# Reading the interface between a minibinder and an HNH endonuclease

The starting design is a 71-residue minibinder that rests three helices against its target, an HNH endonuclease. Nothing here was tested at the bench: all structures and effects on binding are computed.

Target: MKEDKAGKGAVRWADVIEITAVNLANKARATVASSNGQQVSRTVKNKDLRFAPADDFKKYIEALIKDQEGRCAITGIEMQHFGREDDPQLLCSLDRIDSDGHYEPGNLQIVCRFVNRWKSDTKDDEFRRLVALVRCAGDPG

Starting binder: SRLSARERLLRVRAVLAPSAEGREVLRLLSRFLRRYYGIPADFERPDWSEEVAERAAPIVLRFIRYVRGER

Here is the predicted structure of the unmutated complex.
Amino acid sequence: MKEDKAGKGAVRWADVIEITAVNLANKARATVASSNGQQVSRTVKNKDLRFAPADDFKKYIEALIKDQEGRCAITGIEMQHFGREDDPQLLCSLDRIDSDGHYEPGNLQIVCRFVNRWKSDTKDDEFRRLVALVRCAGDPG
Amino acid sequence: SRLSARERLLRVRAVLAPSAEGREVLRLLSRFLRRYYGIPADFERPDWSEEVAERAAPIVLRFIRYVRGER
Repeated sequence: MKEDKAGKGAVRWADVIEITAVNLANKARATVASSNGQQVSRTVKNKDLRFAPADDFKKYIEALIKDQEGRCAITGIEMQHFGREDDPQLLCSLDRIDSDGHYEPGNLQIVCRFVNRWKSDTKDDEFRRLVALVRCAGDPG
Repeated sequence: SRLSARERLLRVRAVLAPSAEGREVLRLLSRFLRRYYGIPADFERPDWSEEVAERAAPIVLRFIRYVRGER
């Protein structure tokens, strides 16, 4: 498959974004399933994933990537896409802004994988302050 | 002067350790290196071998450059 490397927002970037969104949606669904599957079903809430048709979740993720112009929501780094990356730590990753919340509108952003892993369960506003500290800190050498 | 990998990491530590926020960055970096790279570079106990430092420093410095918007 050929990619248009002109950098002009070719149609192929829409396909790349869709593949990324499918992979992120599937990973989020697997995470939700494993966290809920061991709990009893009689009081299980659907609050973990608030996108009734699966296709709506994927489309929401596509819109996030487009609205962020393909850049990490926290660092602004241009993210890379599944199958096209040269650094896996720059791959798109789906982040819940409140890690205790659900996969739902208003609680999601796309960040580089290394950011998601480095942030872990740190609160979003606190992690953004830590990033700002690193940006302003003196040169280590 | 030519800095070793260990000296470069110690300078990262020296810049961040004075503040509580900086120490939290260092703890997160230590956990990140261990979990995702298998590198036992603990910034709270910087008794690393030069070999460990040589594995960790390129990763840490690259991510600091990324965060700062540098290439």

Helix 1 lies along the target's Leu133 and its tail, Ala137 to Pro140. Helix 2 covers target Phe114, Arg117, Trp118, Leu130 and Val134, while helix 3 reaches from Asp87 to the backbone around Arg135.

Each variant is compared with its parent, the best design so far. Edits are always in the binder, and residues numbered above 71 are the target's.

## E21Q

Glu21 forms a salt bridge with target Arg129 and touches Leu130. What consequence does E21Q have for binding?

Prediction: Essentially none, so the parent stays. Gln21 keeps Leu130 but loses the bridge, suggesting that this charge pair contributes little.

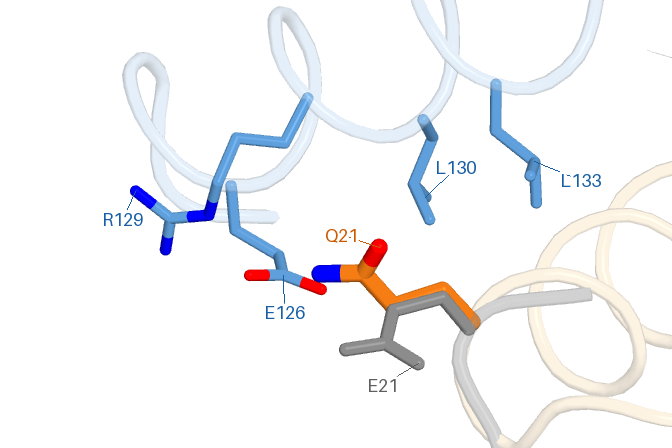
E21Q near target Arg129 and Leu130, with the old side chain gray, the new one orange and target residues blue. These views use one predicted model apiece and draw its polar contacts as dashes; the text counts only contacts that most of the models share.

## R68P

Arg68 hydrogen-bonds to the target backbone at Val134, Ala137 and Gly138. Judge R68P: does binding drop?

Prediction: Yes, steeply, and no reliable pose emerges. Proline cannot donate those hydrogen bonds and may also distort helix 3.

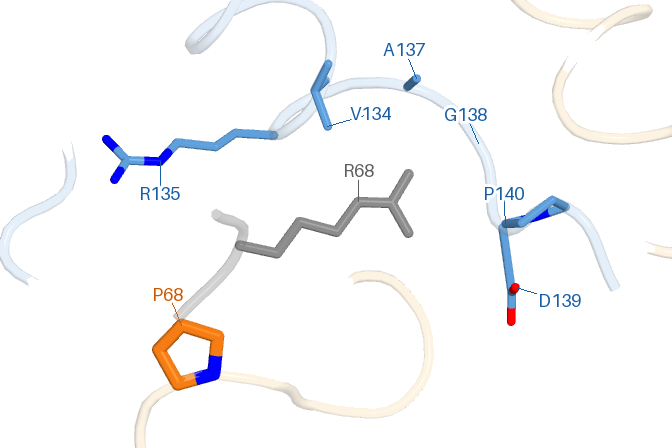
R68P laid onto the parent's pose, beside target Val134, Ala137 and Gly138.

## F63W

Phe63 rests against target Gln89 and Phe114. Does F63W improve recognition of the target?

Prediction: No, recognition worsens. The binder's placement becomes uncertain, perhaps because the double ring is too bulky here.

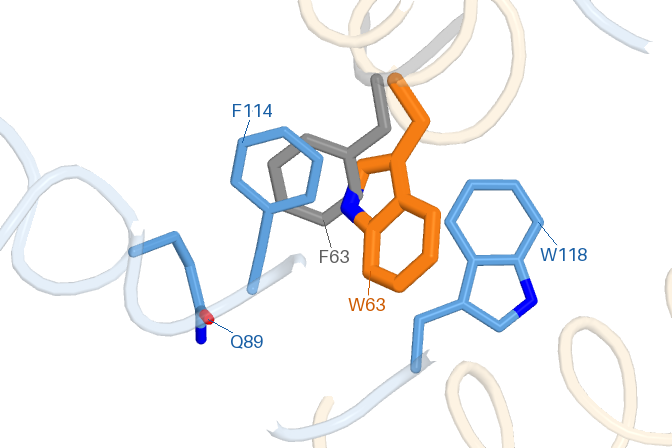
F63W with target Gln89, Phe114 and Trp118.

## R62H

Arg62 makes a salt bridge with target Asp87. What does R62H do to binding?

Prediction: Binding becomes weaker. His62 finds no lasting partner, probably because a shorter, mostly neutral side chain cannot sustain the bridge.

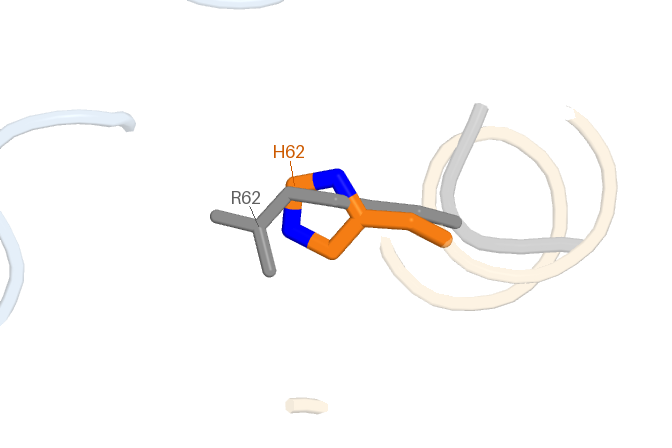
R62H, with the parent laid onto the new pose and no target residue close enough to draw.

## Y66L

Tyr66 sits against target Ile77, Leu90 and Phe114. Consider Y66L: does binding fall?

Prediction: No, it climbs, and Y66L is carried forward. Leu66 only grazes Ile77 and Leu90, so the contacts do not explain the gain.

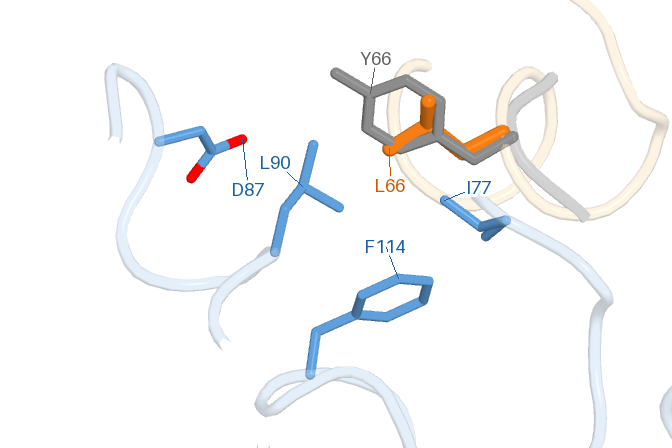
Y66L among target Ile77, Leu90 and Phe114.

## L28K

In this parent, Leu28 touches target Phe127. Does L28K confer better recognition?

Prediction: No, recognition worsens. Lys28 meets Leu130 and hydrogen-bonds to Thr122 and the Trp118 backbone, but that may not repay the cost of putting a charge in greasy surroundings.

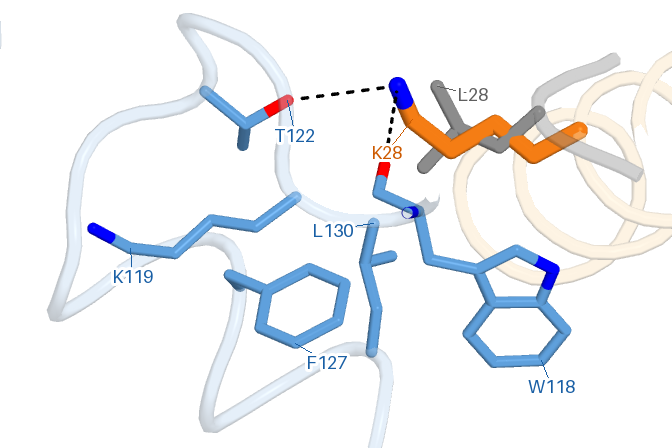
L28K with target Trp118, Thr122, Phe127 and Leu130.

## Y36I

Tyr36 leans on target Arg117. How does Y36I affect binding?

Prediction: Binding weakens. The binder shifts, and Ile36 merely brushes Arg117, Trp118 and Ser120. A flat ring probably covers the arginine better than a short, branched side chain.

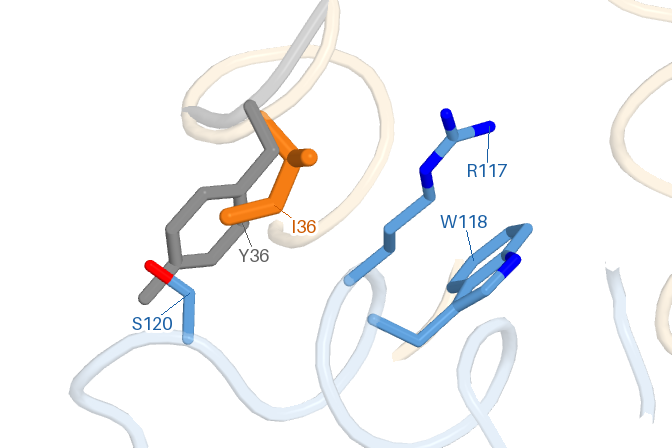
Y36I near target Arg117, Trp118 and Ser120, with the parent laid onto the new pose.

## E24A

Glu24 touches target Leu130 and lies near the similarly charged Glu126. Judge E24A: does binding drop?

Prediction: No, it holds about steady, and the parent stays. Ala24 keeps Leu130, and binder Arg31 pairs with Asp121. The repulsion was apparently minor.

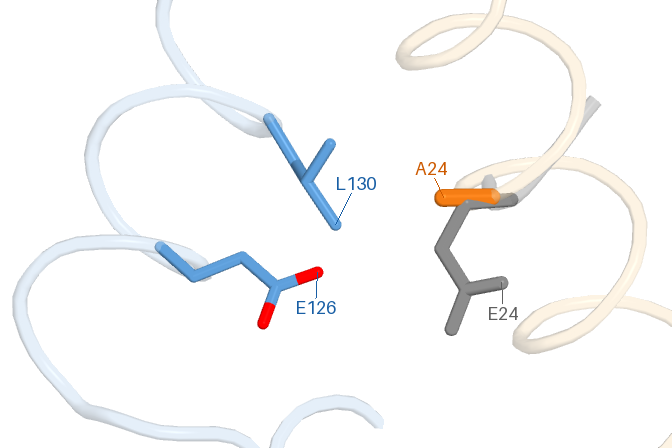
E24A beside target Glu126 and Leu130.

## R11Y

Arg11 lies against target Pro140. Does R11Y improve recognition?

Prediction: No, recognition worsens greatly, leaving no dependable pose. The target's tail may prefer arginine's flexibility or charge to a rigid ring.

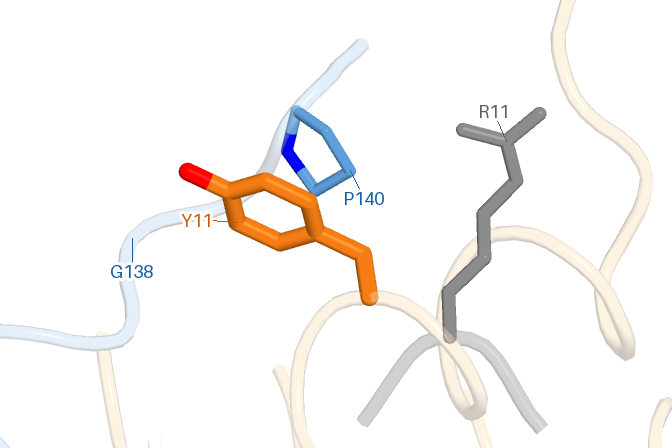
R11Y near target Gly138 and Pro140.

## R8L

Arg8 only skims target Pro140. What consequence does R8L have for binding?

Prediction: Binding becomes much weaker. Leu8 makes no persistent contact with the target, and losing so faint a touch does not account for so large an effect.

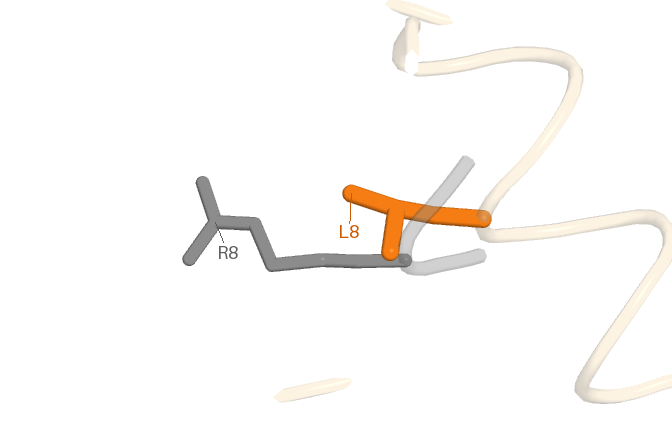
R8L, with no target residue near enough to draw.

## L28Y/F63V/R68M

Leu28 touches target Phe127, Phe63 meets Gln89 and Phe114, and Arg68 bonds to the backbone of Val134, Arg135 and Ala137. Weigh L28Y/F63V/R68M: does binding fall?

Prediction: Yes, sharply, and the binder cannot be placed with confidence. Methionine cannot make arginine's hydrogen bonds, a plausible cause, but the three edits cannot be separated.

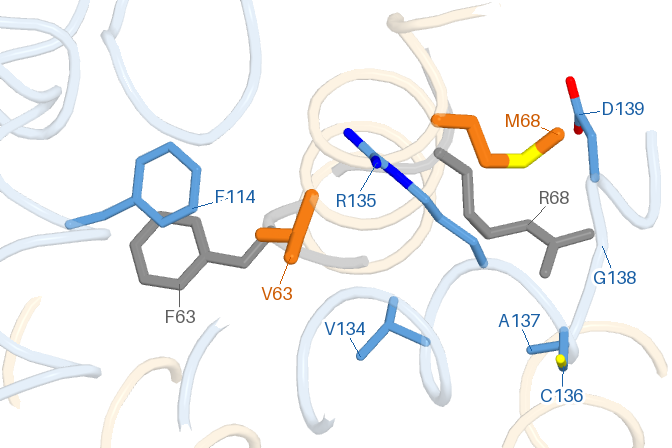
R68M and F63V with target Phe114 and Val134 through Asp139.

## V67Y

Val67 contacts target Phe114 and Val134 and makes a backbone hydrogen bond to Arg135. Does V67Y confer better recognition?

Prediction: No, recognition is far worse. No trustworthy pose appears, suggesting that tyrosine overfills the space valine occupies.

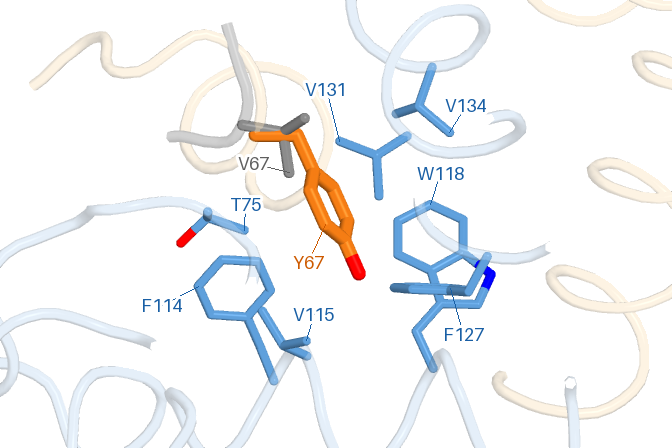
V67Y among target Phe114, Trp118, Val131 and Val134.

## F32Y

Phe32 nestles against target Phe114, Arg117 and Trp118. What does F32Y do to binding?

Prediction: Binding becomes stronger, and F32Y joins the parent. Tyr32 stays on Arg117 and hydrogen-bonds to Gln89, while binder Leu28 and Phe63 settle onto Trp118. Either the bond or the repacking could explain the gain.

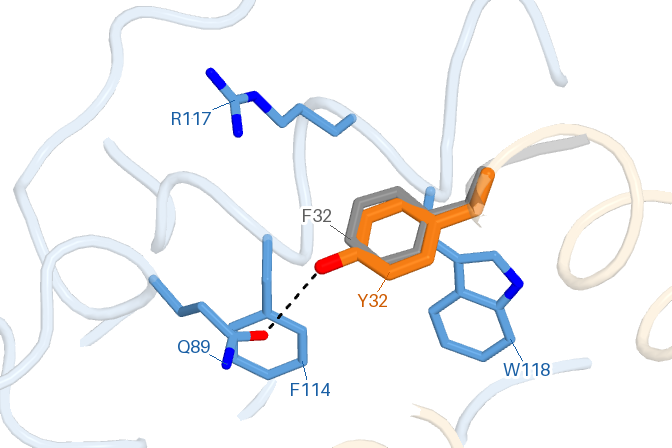
F32Y with target Gln89, Phe114, Arg117 and Trp118.

## L28K/Y36H/A41L

Leu28 now touches target Trp118, Tyr36 touches Arg117, and Ala41, in a loop, has no regular target partner. Judge L28K/Y36H/A41L: does binding drop?

Prediction: Yes, severely. Lys28 contacts Trp118 and Leu130 and bonds to Thr122, His36 keeps Arg117, and Leu41 remains unengaged. L28K was unfavorable alone and probably contributes, though its share is unknown.

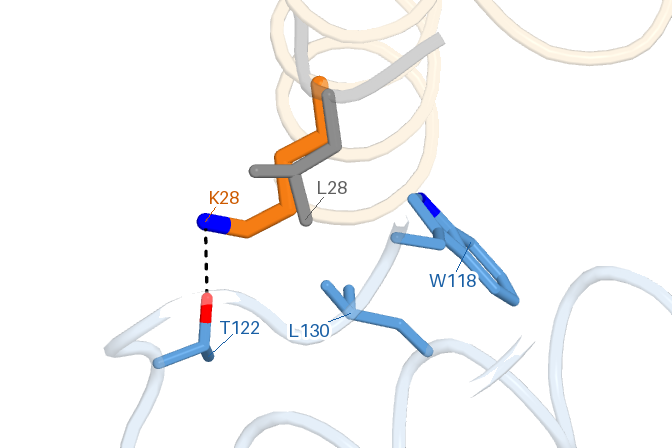
L28K beside target Trp118, Thr122 and Leu130.

## L16F

Leu16 rests on target Leu133. Does L16F improve recognition?

Prediction: Yes, recognition improves, and L16F is kept. Phe16 reaches Val134 and Ala137 as well as Leu133. Its wider hydrophobic coverage seems to outweigh contacts lost by binder Val15 and Ile64.

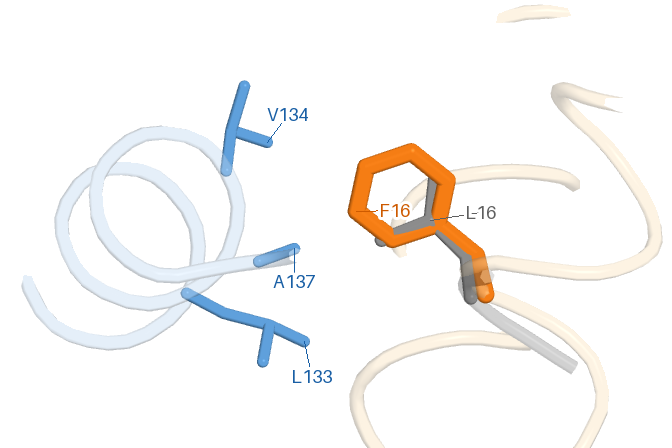
L16F with target Leu133, Val134 and Ala137.

## Y36W

Tyr36 still lies against target Arg117. How does Y36W affect binding?

Prediction: Binding is about unchanged, so the parent stays. Trp36 also covers Arg117, suggesting that either large ring serves.

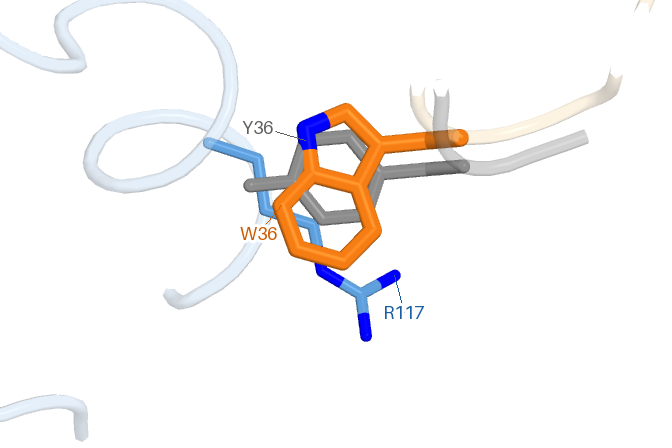
Y36W beside target Arg117.

## R11W

Arg11 remains on target Pro140. Consider R11W: does binding fall?

Prediction: Yes, it falls, although Trp11 touches both Asp139 and Pro140. As with tyrosine, losing a flexible, positive side chain near the acidic Asp139 may be the cost.

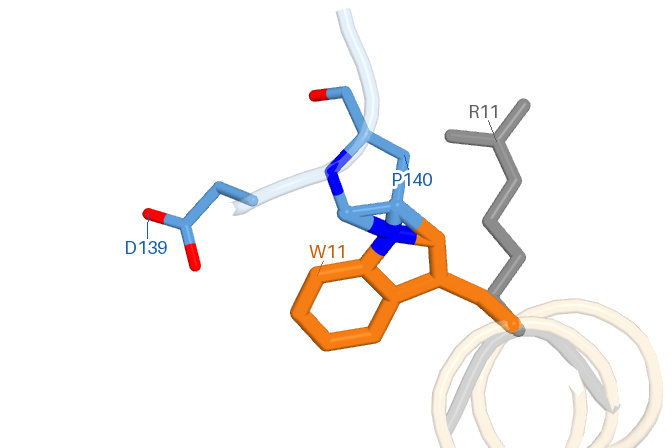
R11W with target Asp139 and Pro140.

## V25M/Y36W/F63I

Val25 contacts target Trp118, Leu130 and Val134, Tyr36 meets Arg117, and Phe63 touches Phe114 and Trp118. Does V25M/Y36W/F63I confer better recognition?

Prediction: Yes, recognition improves, and all three edits are kept. Each new residue retains the same partners, while binder Leu28 moves to Thr122 and Phe127 and Leu29 regains Trp118. Y36W alone was neutral, so a better hydrophobic fit at 25 and 63 is plausible, but no single edit can be credited.

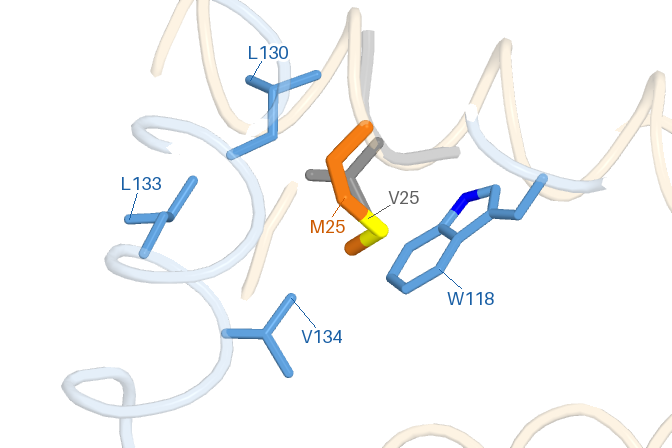
V25M among target Trp118, Leu130 and Val134.

## Y66L/F32Y/L16F/V25M/Y36W/F63I

This combination is the best of the series, with a confidently modelled interface and predicted binding far better than the starting design's.

Final binder: SRLSARERLLRVRAVFAPSAEGREMLRLLSRYLRRWYGIPADFERPDWSEEVAERAAPIVLRIIRLVRGER

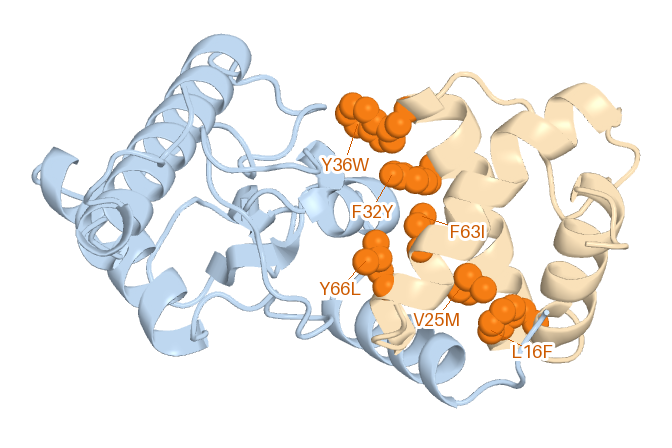
The final complex, target pale blue and binder pale orange, with side chains that differ from the start as orange spheres.

So what does this target want? The predictions favor a hydrophobic center, with binder Phe16, Met25, Leu28, Ile63, Leu66 and Val67 covering target Phe114, Trp118, Phe127, Leu130, Leu133 and Val134. Size must suit each site: phenylalanine is preferred to leucine at 16, but leucine to tyrosine at 66. Beside target Arg117, they favor tyrosine at 32, although its bond to Gln89 is absent from the final model, and tyrosine or tryptophan at 36.

Around that center, they favor arginines: Arg68 for the target backbone, Arg62 for Asp87, and Arg8 and Arg11 near the tail. The charges at 21 and 24 each appear dispensable. The predictions argue against lysine at 28, isoleucine at 36, tryptophan at 63, tyrosine at 67, proline at 68 and large rings at 11.